Q: What are the target and the starting design?

A: The target is a pentatricopeptide repeat-containing protein from a flowering plant, and the binder is a 77-residue minibinder. Every structure and outcome here is computed, so effects on binding are plausible estimates, with no measurement behind them.

Target sequence: MHEIGFRLDEFTLGSILRGCAGLKALIPGKQFHCYIMKSGFDGNLVVGSSLAHMYMKCGFVEKGERVIKGMPVHNVVACNTLIAGGAQNGCSEEVVDQYNLMKIAGFRPDKITFVTVISSCSELATLGQGQQIHAEAIKFGVASVVSMVSSLISMYSRCGCLEDSITAFLKCEDADVVL

Starting binder: MKYTEDEEFLMKVMVKASKILMIGREENPDYDIDEEKAYEIAFDFVKSVAKSKGMSLDFFEGNPKEMFEEAYDYLNQ

Folding the sequences together gives this model.
Amino acid sequence: MHEIGFRLDEFTLGSILRGCAGLKALIPGKQFHCYIMKSGFDGNLVVGSSLAHMYMKCGFVEKGERVIKGMPVHNVVACNTLIAGGAQNGCSEEVVDQYNLMKIAGFRPDKITFVTVISSCSELATLGQGQQIHAEAIKFGVASVVSMVSSLISMYSRCGCLEDSITAFLKCEDADVVL
Amino acid sequence: MKYTEDEEFLMKVMVKASKILMIGREENPDYDIDEEKAYEIAFDFVKSVAKSKGMSLDFFEGNPKEMFEEAYDYLNQ
């Protein structure tokens, strides 16, 4: 009876798993992981991302990585959607966590991803993560565009990192912003 | 001359940083900072530059938006 008329949907499972992540409730999280596998949600992007996030918050990085790597095509768009949703809801720590999961899964961030994640590092004042993401943006060739420079100035100024803030400012590609 | 060379330099930095932050707001809706915060961040950057170069900020008056407006008007006269 419970399997036919009372199946949990992807949004309810996502909410439950986010609750498990916030409470670091690994045992309930593992029980819902079993339910997900039995119910055919194991390839669902919303559920899979929430499940990976739960494992990461509970300290089980390897399990979180396996879940992300098993997710289907369209993961870049869905990852960007989760990152944007987290940012819009003021969930800056979750934004950075989702970015790190995106990288583990081997998906390439785009300019909007980098801007969003750097803004979250600014809100968290997490210099180390911000510097790492800045270095990755340089490798992707997006660190000099105006929107990225705006995010970097904000982050480095909030973190008190003068030299890096000045460097980002000086490297801005916009021709009408000349020193 | 109303402002010293150091003051004109800091005014140019204030205008440039403010423009960068305003363009960043417009181009990325997920980068949601309000206008007043953007000017505050720009002025925080100017403070860092001034400290690095040993320059005074005493000539700047009012809130950061007003500082931008004074600098912009002066540099475009």
């Amino acid at each position: 009876m419970h399997e036919i008329g009372f199946r949990l949907d992807e949004f309810t499972l996502g909410s439950i798993l986010r609750g498990c992540a916030g409470l670091k409730a690994l045992i309930p999280g593992k029980q819902f992981h079993c339910y997900i596998m039995k119910s055919g949600f194991d390839g669902n992007l919303v559920v899979g991302s929430s499940l990976a996030h739960m494992y990461m918050k509970c300290g089980f990085v390897e399990k979180g990585e396996r879940v992300i790597k098993g997710m289907p095509v369209h993961n870049v768009v869905a990852c960007n959607t989760l990152i944007a949703g987290g940012a819009q809801n003021g969930c800056s720590e979750e934004v950075v966590d989702q970015y790190n999961l995106m990288k583990i899964a081997g998906f390439r961030p785009d300019k909007i991803t980098f801007v969003t994640v750097i803004s979250s590092c600014s809100e968290l004042a997490t210099l180390g993560q911000g510097q790492q993401i800045h270095a990755e943006a340089i490798k992707f060739g997006v660190a000099s565009v105006v929107s990225m420079v705006s995010s970097l100035i904000s982050m480095y100024s909030r973190c008190g990192c003068l030299e890096d803030s000045i460097t980002a400012f000086l490297k801005c590609e916009d021709a009408d912003v000349v020193l | 001359m109303k402002y010293t060379e150091d003051e004109e330099f800091l005014m140019k930095v204030m205008v440039k940083a403010s423009k960068i932050l305003m363009i960043g707001r417009e181009e990325n809706p997920d980068y949601d900072i309000d206008e007043e915060k953007a000017y505050e961040i720009a002025f925080d950057f100017v403070k860092s530059v001034a400290k690095s170069k040993g320059m005074s900020l005493d000539f700047f008056e009012g809130n950061p938006k007003e500082m931008f407006e004074e600098a912009y008007d002066y540099l475009n006269q």

Q: How does the binder sit?

A: Two helices and their connecting loop face the target. From the first helix, Lys16 meets target Phe169 and Val177, Ile20 meets target Val149, Ser150, Phe169 and Cys172, and Ile23 meets target Val146. In the loop, Tyr31 lies against target Ser119, Ser150 and Ser151. From the second helix, Phe45 rests on target Ile153, Ser165, Ile166 and Phe169.

Q: The first trial changes the binder's alanine 17 to serine. What happens?

A: It ranks worse. Ala17, in the first helix, only grazes target Phe169, and the serine variant cannot be placed with confidence. A hydroxyl may be unwelcome beside that nonpolar ring.

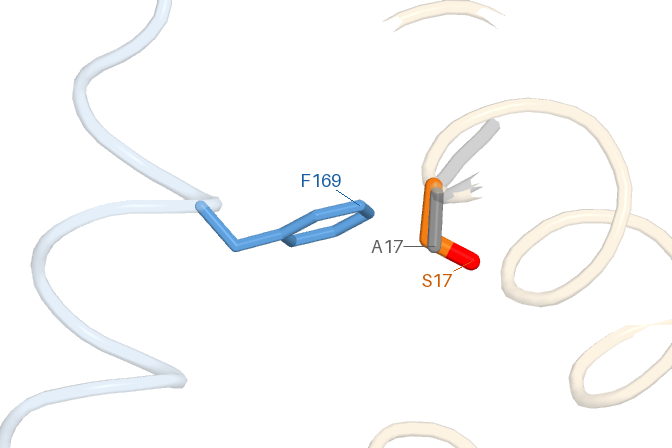
Alanine 17 to serine beside target Phe169, with the old side chain gray, the new one orange and target residues blue. These views use one predicted model apiece and draw its polar contacts as dashes; the text goes by what most predictions agree on, which may be fewer bonds.

Q: What about asparagine 28 to histidine?

A: The ranking hardly moves. This loop residue keeps its contact with target Val115 and adds target Ile112, but binder Tyr31 loses its hydrogen bond to the backbone of target Ser150. Gains and losses may cancel, and the parent sequence stays.

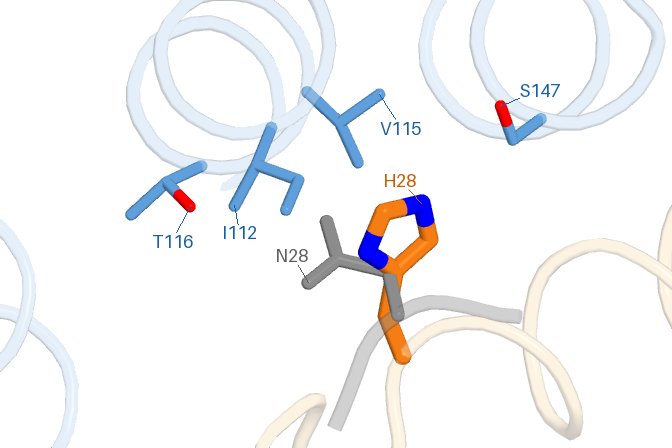
Asparagine 28 to histidine, with target Ile112, Val115, Thr116 and Ser147.

Q: And isoleucine 23 to alanine?

A: That ranks worse, leaving the binder's placement uncertain. Ile23 reaches from the first helix to target Val146, and a methyl group is probably too short to do so.

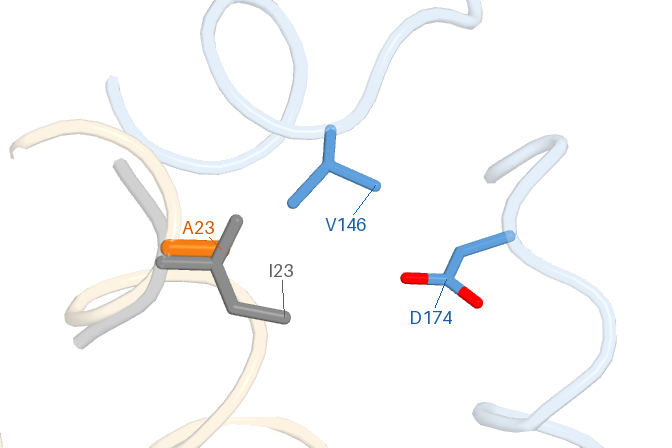
Isoleucine 23 to alanine, laid onto the earlier pose, with target Val146 and Asp174.

Q: Isoleucine 23 to phenylalanine?

A: This also ranks worse, with no dependable pose. Phenylalanine is hydrophobic, but its broad, rigid ring may fit poorly against target Val146.

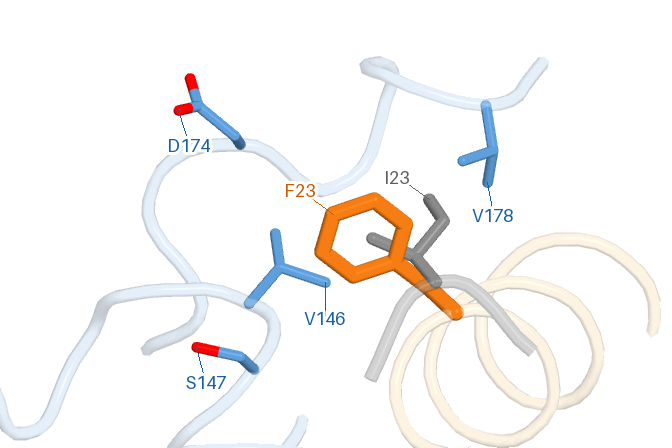
Isoleucine 23 to phenylalanine, with target Val146, Ser147, Asp174 and Val178.

Q: How does lysine 16 to isoleucine fare?

A: It ranks worse. Lysine's long chain lies against target Phe169 and Val177, whereas the variant has no reliable placement. A shorter, branched side chain may not span the same surface.

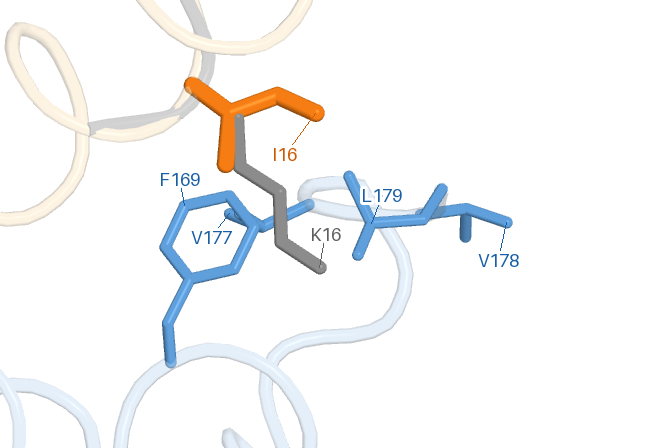
Lysine 16 to isoleucine, laid onto the earlier pose, with target Phe169, Val177, Val178 and Leu179.

Q: What does isoleucine 20 to tryptophan do?

A: The design ranks worse. Ile20 nestles among target Val149, Ser150, Phe169 and Cys172, and with tryptophan no convincing complex emerges. The double ring probably needs more room than is available.

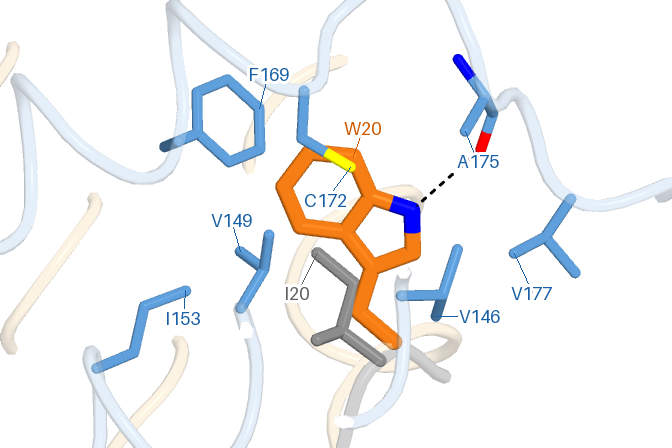
Isoleucine 20 to tryptophan, with target residues including Val149, Ile153, Phe169 and Cys172.

Q: Next is lysine 16 to glutamate.

A: Glutamate ranks worse, and the pose becomes doubtful. It shortens the chain that meets target Phe169 and Val177 and reverses its charge, possibly a liability near target Asp174 and Asp176.

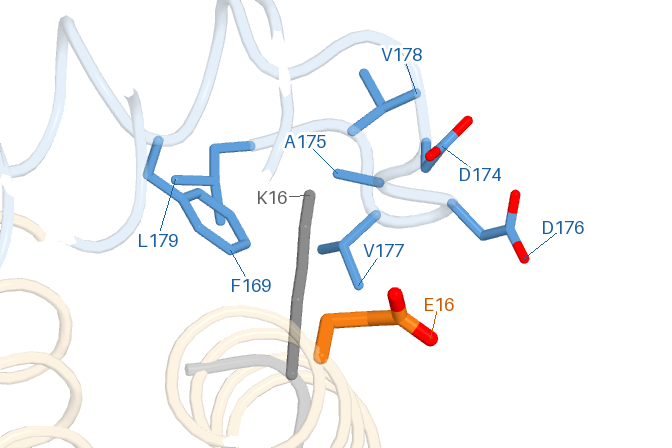
Lysine 16 to glutamate, with target residues including Phe169, Asp174, Asp176 and Val177.

Q: And lysine 37 to tryptophan?

A: It ranks worse. Lys37, in the second helix, sits near the like charge of target Arg158. Tryptophan removes that pairing, yet the binder is no longer confidently placed, which the contacts do not explain.

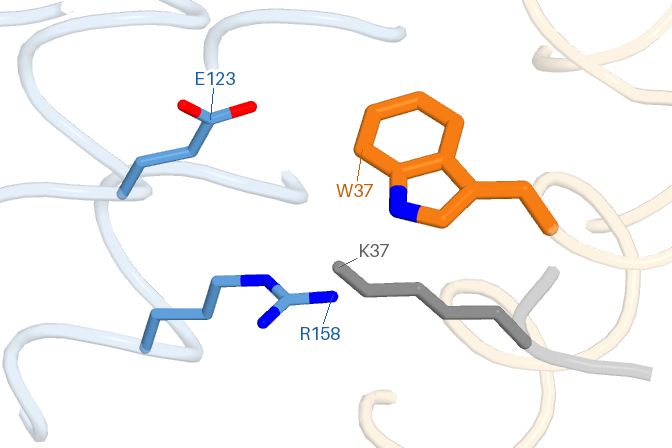
Lysine 37 to tryptophan, with target Glu123 and Arg158.

Q: What comes of tyrosine 31 to glutamate?

A: This ranks far better and becomes the parent sequence. Tyrosine lies across the target's serine cluster and hydrogen-bonds to the backbone of Ser150, while glutamate bonds to target Ser119 and Ser151. A carboxylate is a good acceptor for serine hydroxyls, which plausibly accounts for some of the gain.

The pose also shifts. Binder Lys12 reaches target Leu179, binder Val13 meets target Phe169, and binder Lys16 bonds to that phenylalanine's backbone, while binder Ile41 leaves target Ser154. The benefit may therefore be spread across the interface.

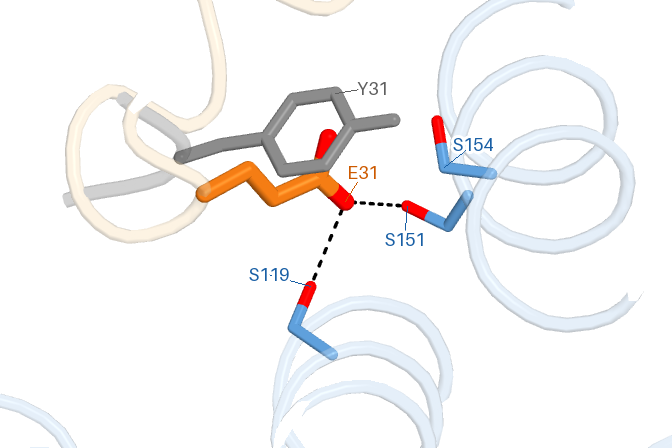
Tyrosine 31 to glutamate, with the old binder laid onto the new pose, beside target Ser119, Ser151 and Ser154.

Q: With Glu31 in place, what about aspartate 32 to isoleucine?

A: The result ranks far worse. Neither side chain makes lasting contact with the target, but binder Lys16 loses its hydrogen bonds to the backbone of target Phe169 and Cys172. The effect seems indirect, perhaps through a change in the loop's shape.

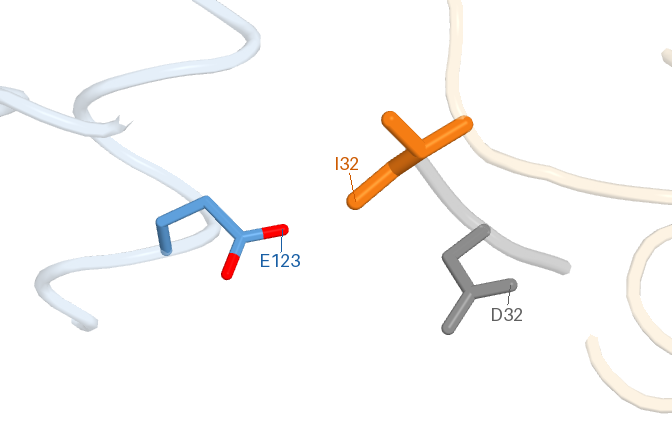
Aspartate 32 to isoleucine, with target Glu123.

Q: Lysine 16 to valine?

A: Valine ranks far worse and yields no trustworthy pose. In this parent sequence, Lys16 touches target Phe169, Cys172 and Val177 and bonds to the backbone of the first two. Valine has neither that reach nor a side-chain hydrogen-bond donor.

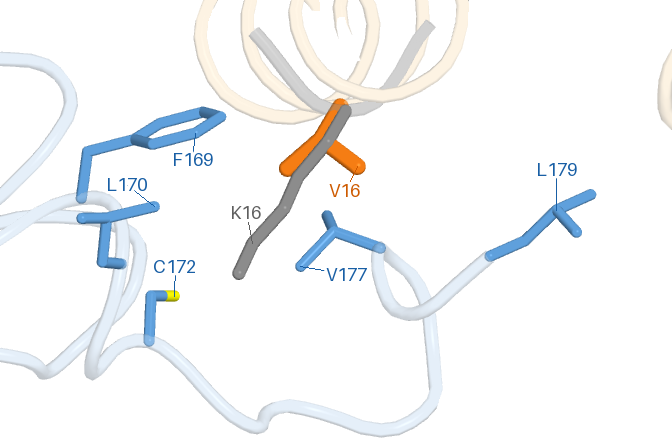
Lysine 16 to valine, laid onto the earlier pose, with target Phe169, Leu170, Cys172, Val177 and Leu179.

Q: How does lysine 16 to isoleucine do on this parent sequence?

A: It too ranks far worse, with the placement unresolved. A little more hydrocarbon apparently cannot replace an amino group that reaches the target's backbone.

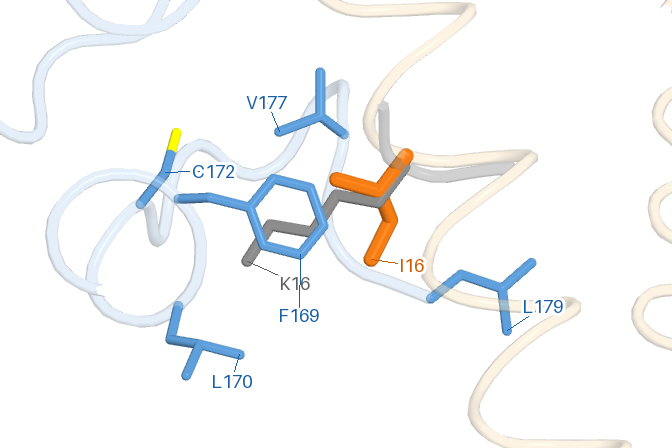
Lysine 16 to isoleucine, laid onto the earlier pose, with target Phe169, Leu170, Cys172, Val177 and Leu179.

Q: And lysine 16 to glutamate, now alongside Glu31?

A: The pair ranks far worse than Glu31 alone. The binder adopts a different pose, with Glu16 against target Leu8. A carboxylate cannot donate hydrogen bonds to backbone carbonyls, so all the replacements tried here lack what lysine's tip presumably supplies.

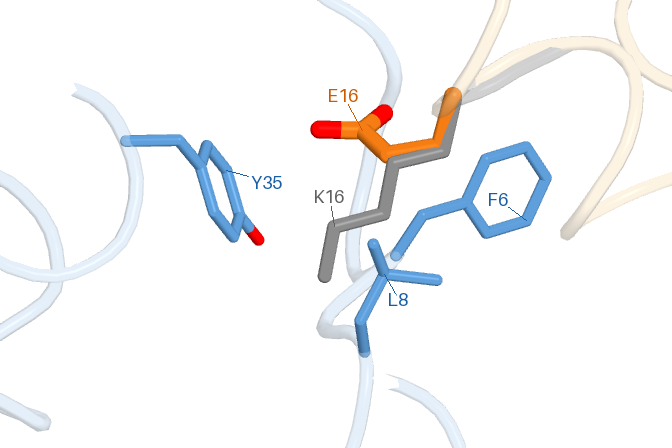
Lysine 16 to glutamate, with the old binder laid onto the new pose, beside target Phe6, Leu8 and Tyr35.

Q: What happens with phenylalanine 45 to alanine?

A: That mutation ranks worse. The ring covers target Ile153, Leu162, Ser165, Ile166 and Phe169, whereas alanine ends up against target Ile16 in another pose. This suggests the ring helps anchor the second helix.

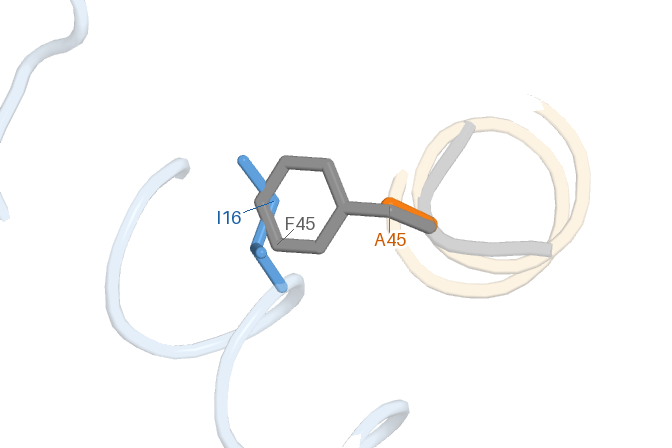
Phenylalanine 45 to alanine, with the old binder laid onto the new pose, beside target Ile16.

Q: Isoleucine 41 to phenylalanine?

A: It ranks far worse. Ile41, in the second helix, just brushes target Ile153 and Ser157, and the variant finds no assured position. Light contact need not mean spare room: the ring may crowd the interface or the binder's own core.

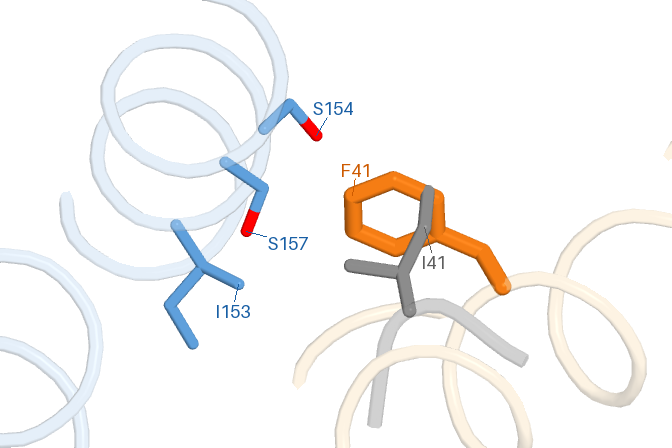
Isoleucine 41 to phenylalanine, with target Ile153, Ser154 and Ser157.

Q: What about phenylalanine 45 to glutamate?

A: This ranks far worse, without a credible pose. Like alanine, glutamate gives up the ring's cover of the patch around target Ile166 and Phe169. It would also bury a charge there, probably at added cost.

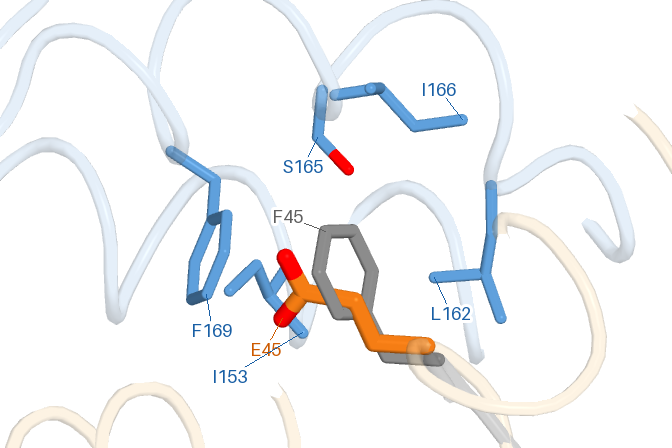
Phenylalanine 45 to glutamate, laid onto the earlier pose, with target Ile153, Leu162, Ser165, Ile166 and Phe169.

Q: And leucine 21 to methionine?

A: Methionine ranks better and is carried into the parent sequence. Leucine at this first-helix position touches target Ile153, and methionine keeps that contact while adding target Ser150, perhaps because its unbranched chain bends to fit. Binder Glu27 also meets target Ser147, and binder Asn28 bonds to that serine's backbone, though binder Ser48 loses target Leu162.

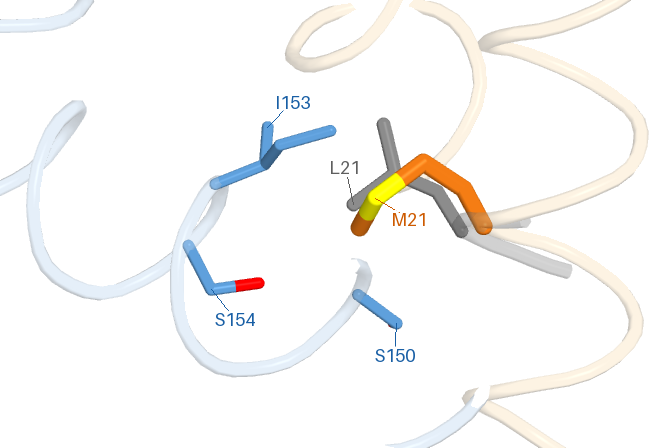
Leucine 21 to methionine, with target Ser150, Ile153 and Ser154.

Q: How does isoleucine 23 to lysine turn out?

A: It ranks about the same, so Ile23 stays. Lysine keeps the contacts with target Val146 and Asp176 and forms salt bridges with target Asp174 and Asp176. However, binder Glu27 now sits near the like charge of Asp174, binder Lys16 loses target Val177, and binder Val49 loses target Ile166. These changes may offset the salt bridges.

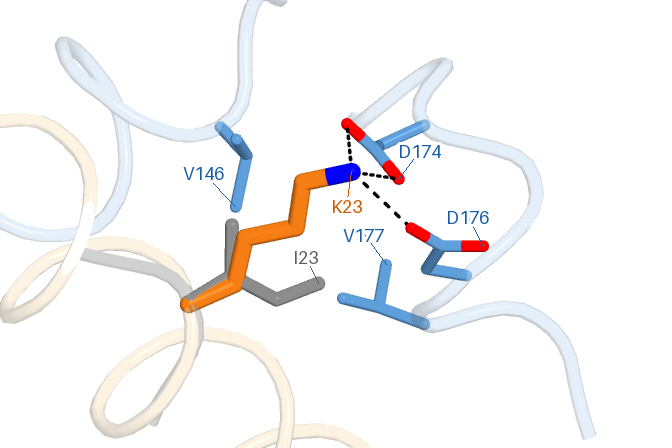
Isoleucine 23 to lysine, with target Val146, Asp174, Asp176 and Val177.

Q: Which design comes out best overall?

A: The one combining tyrosine 31 to glutamate with leucine 21 to methionine. It ranks far better than the start, and its interface is predicted with confidence.

Final binder: MKYTEDEEFLMKVMVKASKIMMIGREENPDEDIDEEKAYEIAFDFVKSVAKSKGMSLDFFEGNPKEMFEEAYDYLNQ

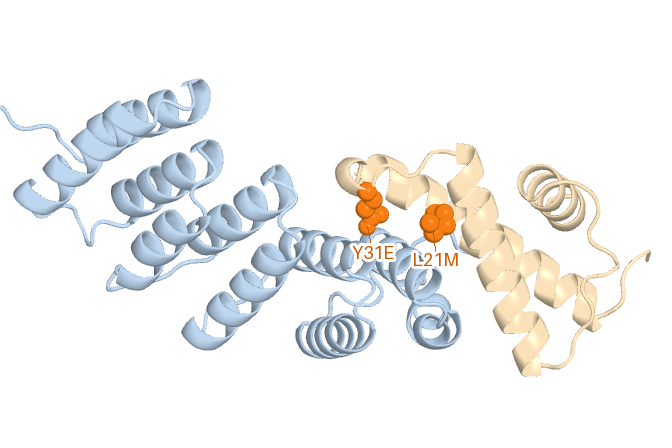
The final complex, with the target pale blue, the binder pale orange and side chains that differ from the start as orange spheres.

Q: What does this target want from a binder?

A: The predictions favor hydrophobic cover for the surface around target Phe169, with well-placed hydrogen bonds beside it. On the binder, that means an aromatic ring at 45, a moderate aliphatic side chain at 20, and flexible methionine at 21 against target Ser150 and Ile153. Lysine at 16 provides both a long chain and a donor for the target's backbone, while glutamate at 31 pairs with target Ser119 and Ser151. Position 23 accepts isoleucine or lysine against target Val146.

They disfavor bulky rings at binder positions 20, 23, 37 and 41, alanine at 23 or 45, glutamate at 45, serine at 17, and branched or acidic replacements for Lys16. They also favor keeping the binder's Asp32 over isoleucine, even though it has no steady contact with the target.